Researcher: The target is NADH-quinone oxidoreductase subunit C from Bacteroidota, with the sequence: MDNEALKQQITSWEPAAELVEEGSQFLNVIVTPDQLSALAEKLRNEEAMDFDYMFCLTCVDYPEHFMMVYHLRSMKHKHEMVLKARIDDKENPTVDTLCNIWRTAEYHEREVYDLFGIKFNNHPDLRRILLDEDWKGYPLRKDYVDPVNMISY

The starting minibinder is: SRLREALRILRRAIERHPDPESETRRLFERAFYLLIAYARAEDPERKRRIRERIYDVLYFFLDRNPDNPRALREAEEVIRALERALR

Predicted starting complex, target first:
Amino acid sequence: MDNEALKQQITSWEPAAELVEEGSQFLNVIVTPDQLSALAEKLRNEEAMDFDYMFCLTCVDYPEHFMMVYHLRSMKHKHEMVLKARIDDKENPTVDTLCNIWRTAEYHEREVYDLFGIKFNNHPDLRRILLDEDWKGYPLRKDYVDPVNMISY
Amino acid sequence: SRLREALRILRRAIERHPDPESETRRLFERAFYLLIAYARAEDPERKRRIRERIYDVLYFFLDRNPDNPRALREAEEVIRALERALR
């Protein structure tokens, strides 16, 4: 399925989704946290989509929101897309876990929690995986101060 | 120190990519803070896990992002600095 066909199908399922093609070879789809799980389920399970491989999961800290970023590929159809969730609440950023859809998400979500402080509803074991458990703060947030100075030159 | 040099290289690499959605910027930001976490960790097993994760992150992006030759050359510079710092 090419980007135009993907766009038509996704618009049919989630008319409120923001679709972005500018600056990328791959279709970018932006939803809210409330829309994420339902759309992800369809992207994984509908035969024409069959996005069975989530190969990158990360987060971007913008001034007004966080953006979850999921890179998806279908090994069968050889099509690829970027799924994004805009999280406007930067004080209590939360989104549903996708680890029931893509099992690799379980540990990637722990990394995002560790570094950005995004909480993942219904995650089976959400705790720090890289930083010490007593580490203060989330170092990839733009308002993060101070551990660079603790390794100071 | 080799650690300070690697952090300096990573900071400069991040600054060259001002777009917050740049995959290359995100790569370097992740590596930067993983290296700080590595330096602060006192538990040898945690240090080993962080070291492995730094390499996983960088080599994964090299394997999956062949389309940006400039970013790949910068990642190689970063990888060399990290190899010196983590030994």
């Amino acid at each position: 399925m090419d980007n135009e066909a993907l766009k038509q199908q996704i618009t049919s399922w989630e008319p409120a989704a923001e679709l972005v093609e500018e600056g990328s070879q791959f279709l970018n789809v932006i939803v809210t946290p409330d829309q994420l799980s339902a759309l992800a389920e369809k992207l994984r399970n509908e035969e024409a989509m069959d996005f069975d491989y989530m190969f990158c999961l990360t987060c971007v800290d913008y001034p007004e929101h966080f953006m979850m970023v999921y890179h998806l590929r279908s090994m069968k159809h050889k099509h690829e897309m970027v799924l994004k969730a805009r999280i406007d609440d930067k004080e209590n950023p939360t989104v549903d876990t996708l680890c029931n859809i893509w099992r690799t998400a379980e540990y990637h979500e722990r990394e995002v929690y560790d570094l950005f402080g995004i909480k993942f509803n219904n995650h089976p074991d959400l705790r720090r995986i890289l930083l010490d458990e007593d580490w203060k703060g989330y170092p990839l947030r733009k308002d993060y101060v101070d551990p660079v100075n603790m390794i100071s030159y | 120190s080799r650690l300070r040099e690697a952090l300096r290289i990573l900071r400069r690499a991040i600054e060259r990519h001002p777009d917050p959605e740049s995959e290359t910027r995100r790569l370097f930001e992740r590596a930067f803070y993983l290296l700080i976490a590595y330096a602060r960790a006192e538990d040898p097993e945690r240090k080993r896990r962080i070291r492995e994760r730094i390499y996983d992150v960088l080599y994964f992006f090299l394997d999956r992002n062949p389309d940006n030759p400039r970013a790949l050359r910068e990642a190689e510079e970063v990888i060399r600095a990290l190899e010196r710092a983590l030994r």

Modeller: All structures and binding effects here are computed, not measured.

Researcher: What does Y33L, in the binder's second helix, do?

Modeller: It is predicted to bind more weakly than the parent sequence. Binder Y33 rests against target P139, L140 and Y144, whereas the leucine candidate cannot be placed reliably. Leucine is hydrophobic too, but probably cannot cover this patch as a broad aromatic ring does.

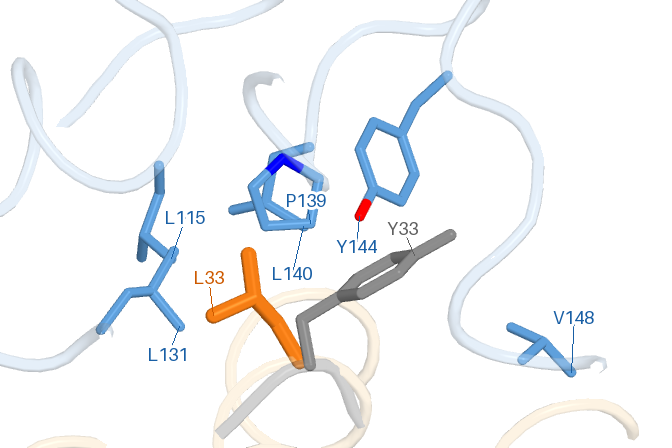
Y33L is laid onto the parent's pose near target P139, L140 and Y144, with the old side chain gray, the new one orange and target residues blue. Dashes in these pictures mark polar contacts in a single prediction; only those that persist from model to model count as bonds in the text.

Researcher: How about R46E, in the third helix?

Modeller: Predicted affinity falls. Binder R46 makes a hydrogen bond to the backbone of target L131 and a salt bridge with D132. With glutamate, no dependable pose emerges. It cannot donate that hydrogen bond, and its charge would likely repel D132.

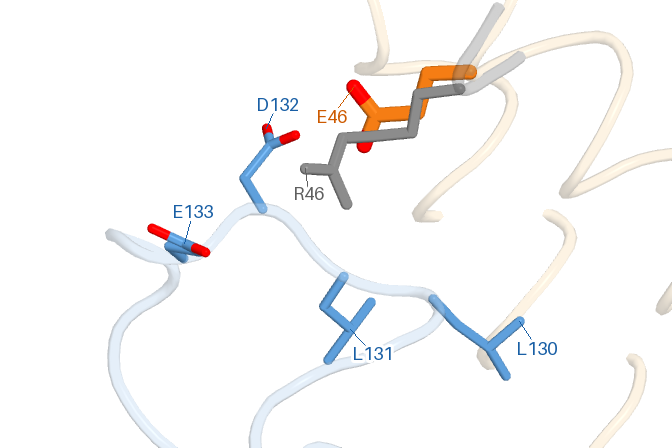
R46E is overlaid on the parent's pose beside target L131 and D132.

Researcher: And I36P, in the second helix?

Modeller: It ranks worse. Binder I36 lies against target I151, and the proline candidate's placement is uncertain. Proline lacks the backbone NH that a helix needs for hydrogen bonding, so it may distort the helix as well as remove a hydrophobic contact.

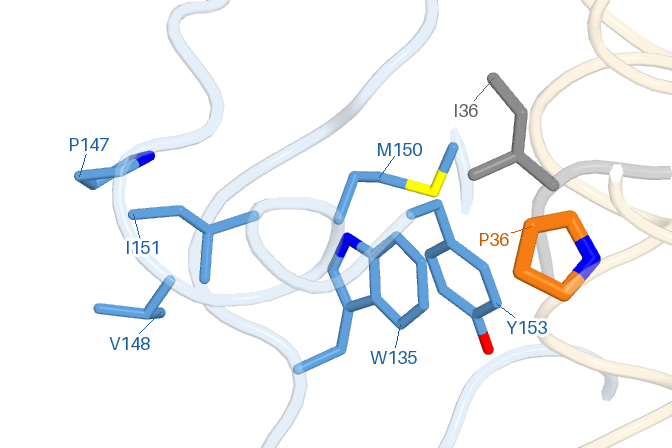
I36P is shown with target W135, V148 and I151.

Researcher: What happens with Y33R?

Modeller: The change is predicted to be harmful. The ring that meets target P139, L140 and Y144 is gone, and the binder finds no convincing position. A flexible, charged side chain seems poorly matched to this largely nonpolar patch.

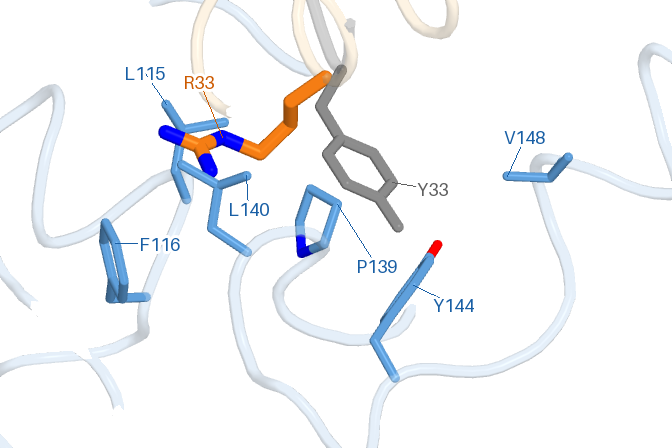
Y33R is laid onto the parent's pose near target P139, L140 and Y144.

Researcher: How does A37Y, one turn along that helix, fare?

Modeller: It is predicted to bind more weakly. Binder A37 only grazes target L131, and tyrosine leaves the pose unresolved. There may be too little room here for a large ring.

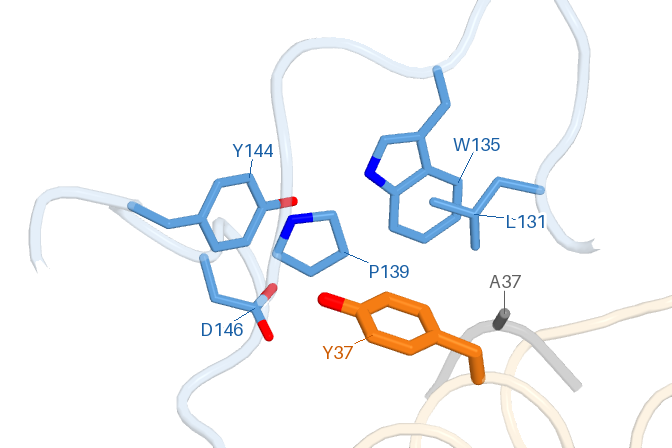
A37Y appears with target L131, W135 and Y144.

Researcher: What about R11N, in the first helix?

Modeller: It ranks about the same, so the parent sequence stays. Binder R11 brushes target Y153, while asparagine makes no lasting contact and binder F32 now meets Y153. The arginine's light touch appears dispensable.

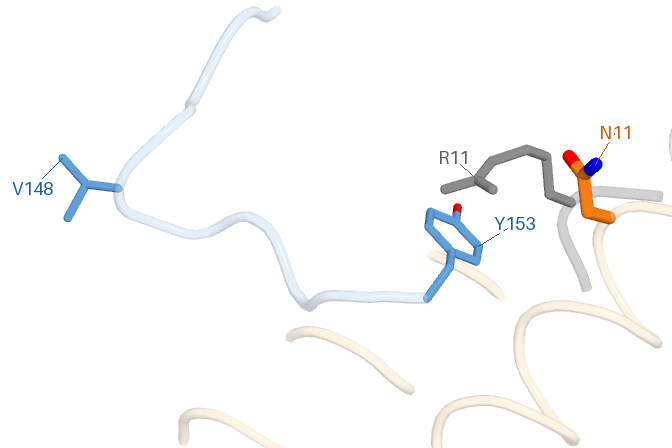
R11N is shown with target V148 and Y153.

Researcher: And R4N, in the same helix?

Modeller: It is predicted to be harmless, but brings no gain and is not kept. Binder R4 skims target Y153, and asparagine skims both I151 and Y153. Such glancing contacts probably contribute little either way.

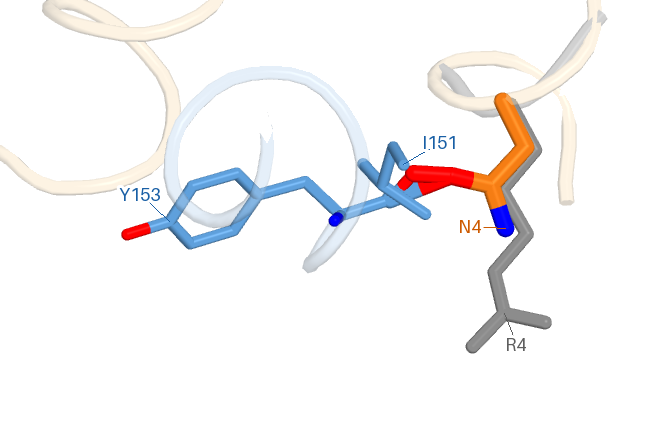
R4N is shown near target I151 and Y153, with the old binder laid onto the new pose.

Researcher: What does R53G do in the third helix?

Modeller: Predicted affinity falls. Binder R53 forms a salt bridge with target E111, and the glycine candidate has no trustworthy pose. Losing the charge pair could be responsible, as could glycine's tendency to loosen a helix.

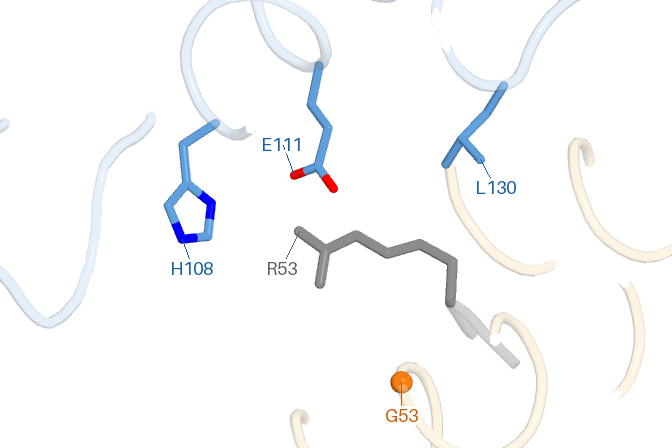
R53G appears with target H108, E111 and L130.

Researcher: How does Y33S compare with the parent sequence?

Modeller: It ranks worse, and its position on the target is unclear. Serine keeps a hydroxyl but has little surface to offer target P139, L140 and Y144. Together with leucine and arginine, this suggests that the site needs the ring.

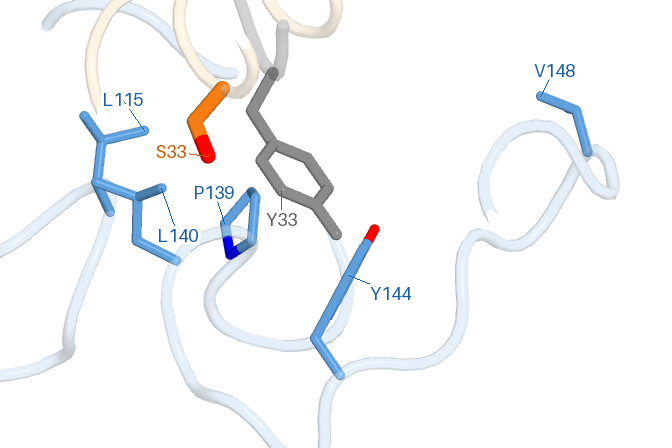
Y33S is shown with target P139, L140 and Y144.

Researcher: What about the neighbouring change, F32L?

Modeller: It is predicted to be harmful. Binder F32 has no persistent target contact in the parent sequence, yet the leucine candidate cannot be placed with confidence. The contacts do not explain this result.

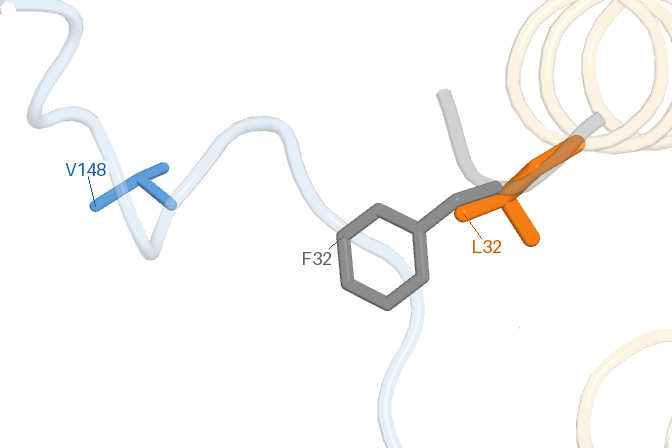
F32L is shown with target V148.

Researcher: And A39L, further along the second helix?

Modeller: Predicted affinity is about unchanged, and the change is not carried forward. Neither alanine nor leucine steadily touches the target, so the added hydrophobic surface apparently goes unused.

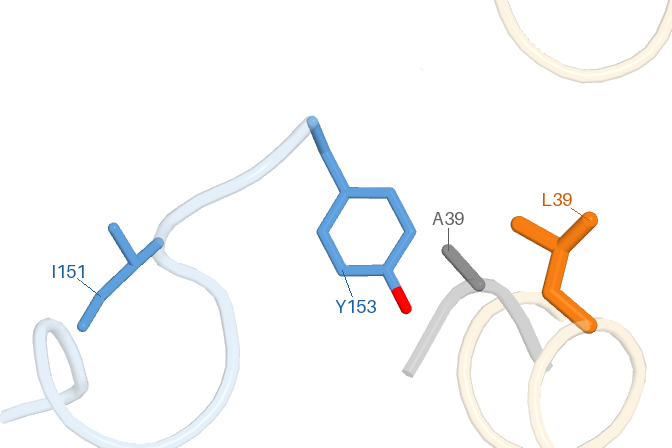
A39L appears with target I151 and Y153.

Researcher: What comes of R8D, a charge reversal in the first helix?

Modeller: It ranks roughly level with the parent sequence, which is retained. Neither residue holds a target contact. That may be why reversing the charge is tolerated here, unlike at binder R46, which has an acidic partner.

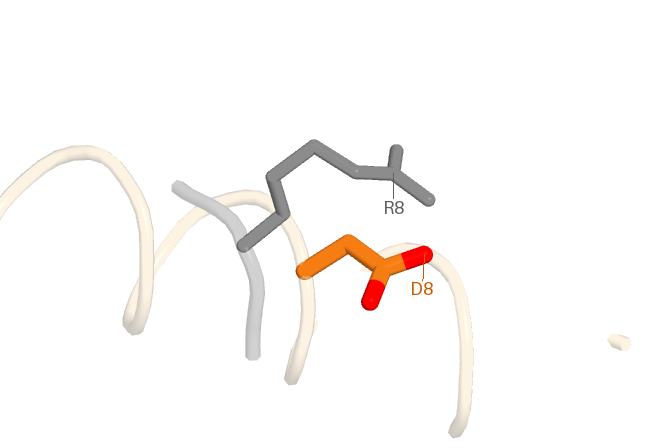
R8D is shown with no target residue close enough to draw.

Researcher: What does P20G do, in the loop between the first two helices?

Modeller: It is predicted to bind far more tightly, and becomes the parent sequence. Binder P20 has no stable target contact, but the backbone of G20 hydrogen-bonds to target K142. Glycine's flexibility plausibly lets the loop reach that lysine. Binder R25 also no longer sits close to K142, which may relieve repulsion between the positive charges. Binder Y33 loses contact with target L140 but keeps P139 and Y144.

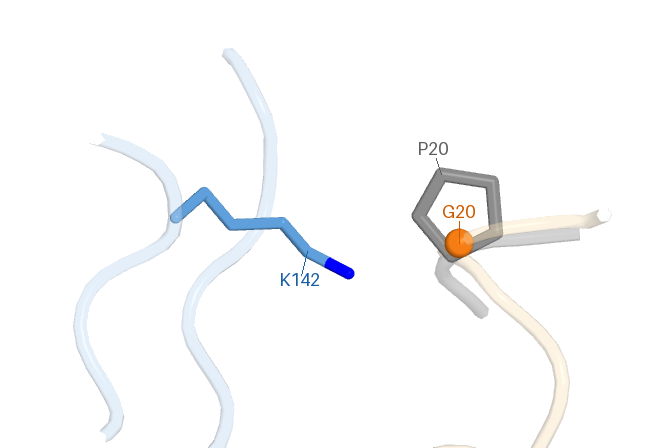
P20G is shown beside target K142, with the old binder laid onto the new pose.

Researcher: With G20 in place, how does R49W in the third helix fare?

Modeller: Predicted affinity falls sharply. Tryptophan lies against target I129 and L130, just as binder R49 does, but the surroundings shift. Binder R46 loses its salt bridge with target D132 and its contact with L130, and binder R53 trades packing against target E111 for H108. Binder L34 and A37 gain contact with target L130. The bulky ring seems to disturb the nearby arginines at a cost that the new packing cannot repay.

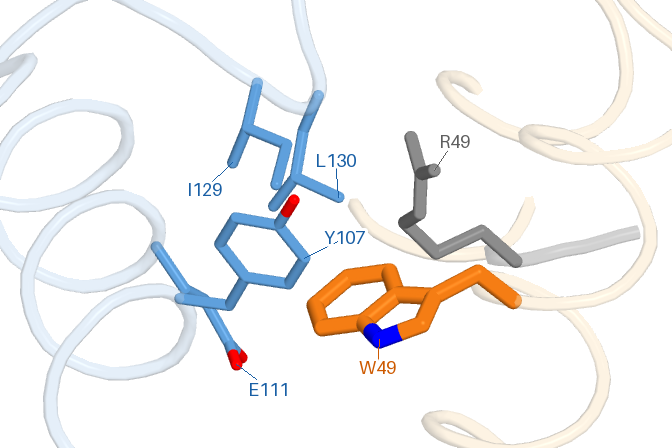
R49W appears with target E111, I129 and L130.

Researcher: What does Y33L do in this new parent sequence?

Modeller: It ranks far worse. The binder adopts a different pose: where tyrosine meets target P139 and Y144, leucine lies against E111, D114, L115, L130 and L131. Touching more residues need not mean a better fit, and the shift suggests that the tyrosine helps set the binder's orientation.

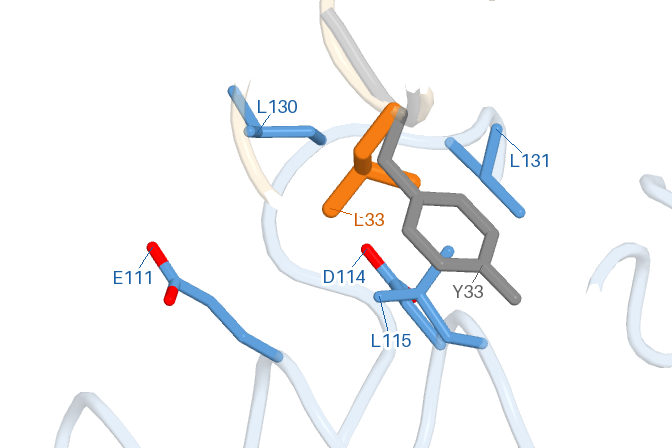
Y33L is shown near target E111, D114, L115, L130 and L131, with the old binder laid onto the new pose.

Researcher: And F32Y, in the second helix?

Modeller: Predicted affinity rises, and the change is kept. Neither ring makes a sustained target contact, and binder R4 loses its contact with target Y153, so the contacts offer no clear explanation. Tyrosine might preserve an aromatic shape that leucine lacks while tolerating water better than phenylalanine.

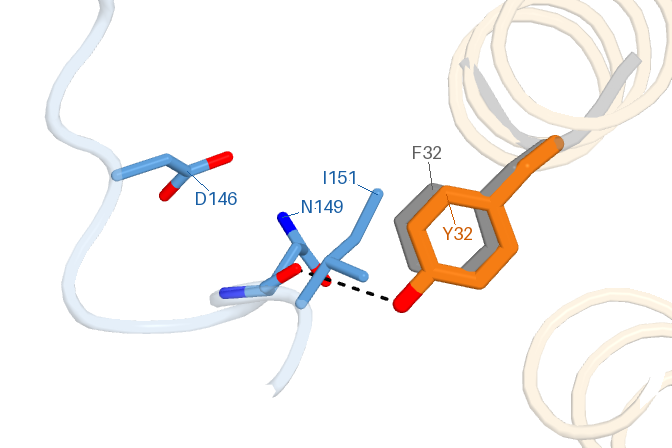
F32Y appears with target D146, N149 and I151.

Researcher: Which candidate is best overall?

Modeller: P20G+F32Y ranks far better than the starting design, and its interface is predicted with confidence. Its sequence is: SRLREALRILRRAIERHPDGESETRRLFERAYYLLIAYARAEDPERKRRIRERIYDVLYFFLDRNPDNPRALREAEEVIRALERALR

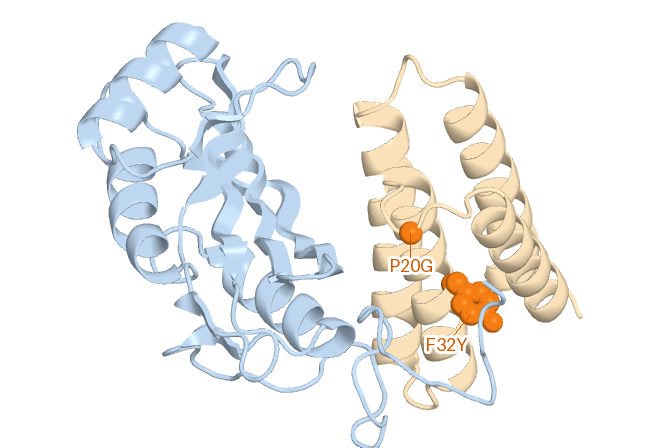
The final complex shows the target in pale blue and the binder in pale orange, with P20G and F32Y as orange spheres.

Researcher: What does this target want from a binder?

Modeller: The predictions favor an interface carried by the second and third helices, combining nonpolar packing with well-placed positive charges. They favor tyrosine at binder position 33 against target P139 and Y144, and arginines at 46 and 53 paired with target D132 and E111. Arginine is also preferred to tryptophan at 49, beside target I129 and L130. Glycine suits loop position 20, where the backbone meets target K142, and tyrosine is the best residue tried at 32.

In the final model, binder R26 rests on target V60, binder R30 hydrogen-bonds to target T58, and binder F60 covers target F55, C56 and H71. Binder I36 and I50 meet target W135 and L130 respectively, while binder R40 and R64 pair with target D132 and E80. Of these, only I36 is varied, so the others' importance remains open.

The predictions disfavor removing the ring at binder position 32 or 33, adding bulky aromatics at 37 or 49, placing an acid at 46, or putting proline at 36 or glycine at 53. The changes tried at 4, 8, 11 and 39 make little predicted difference.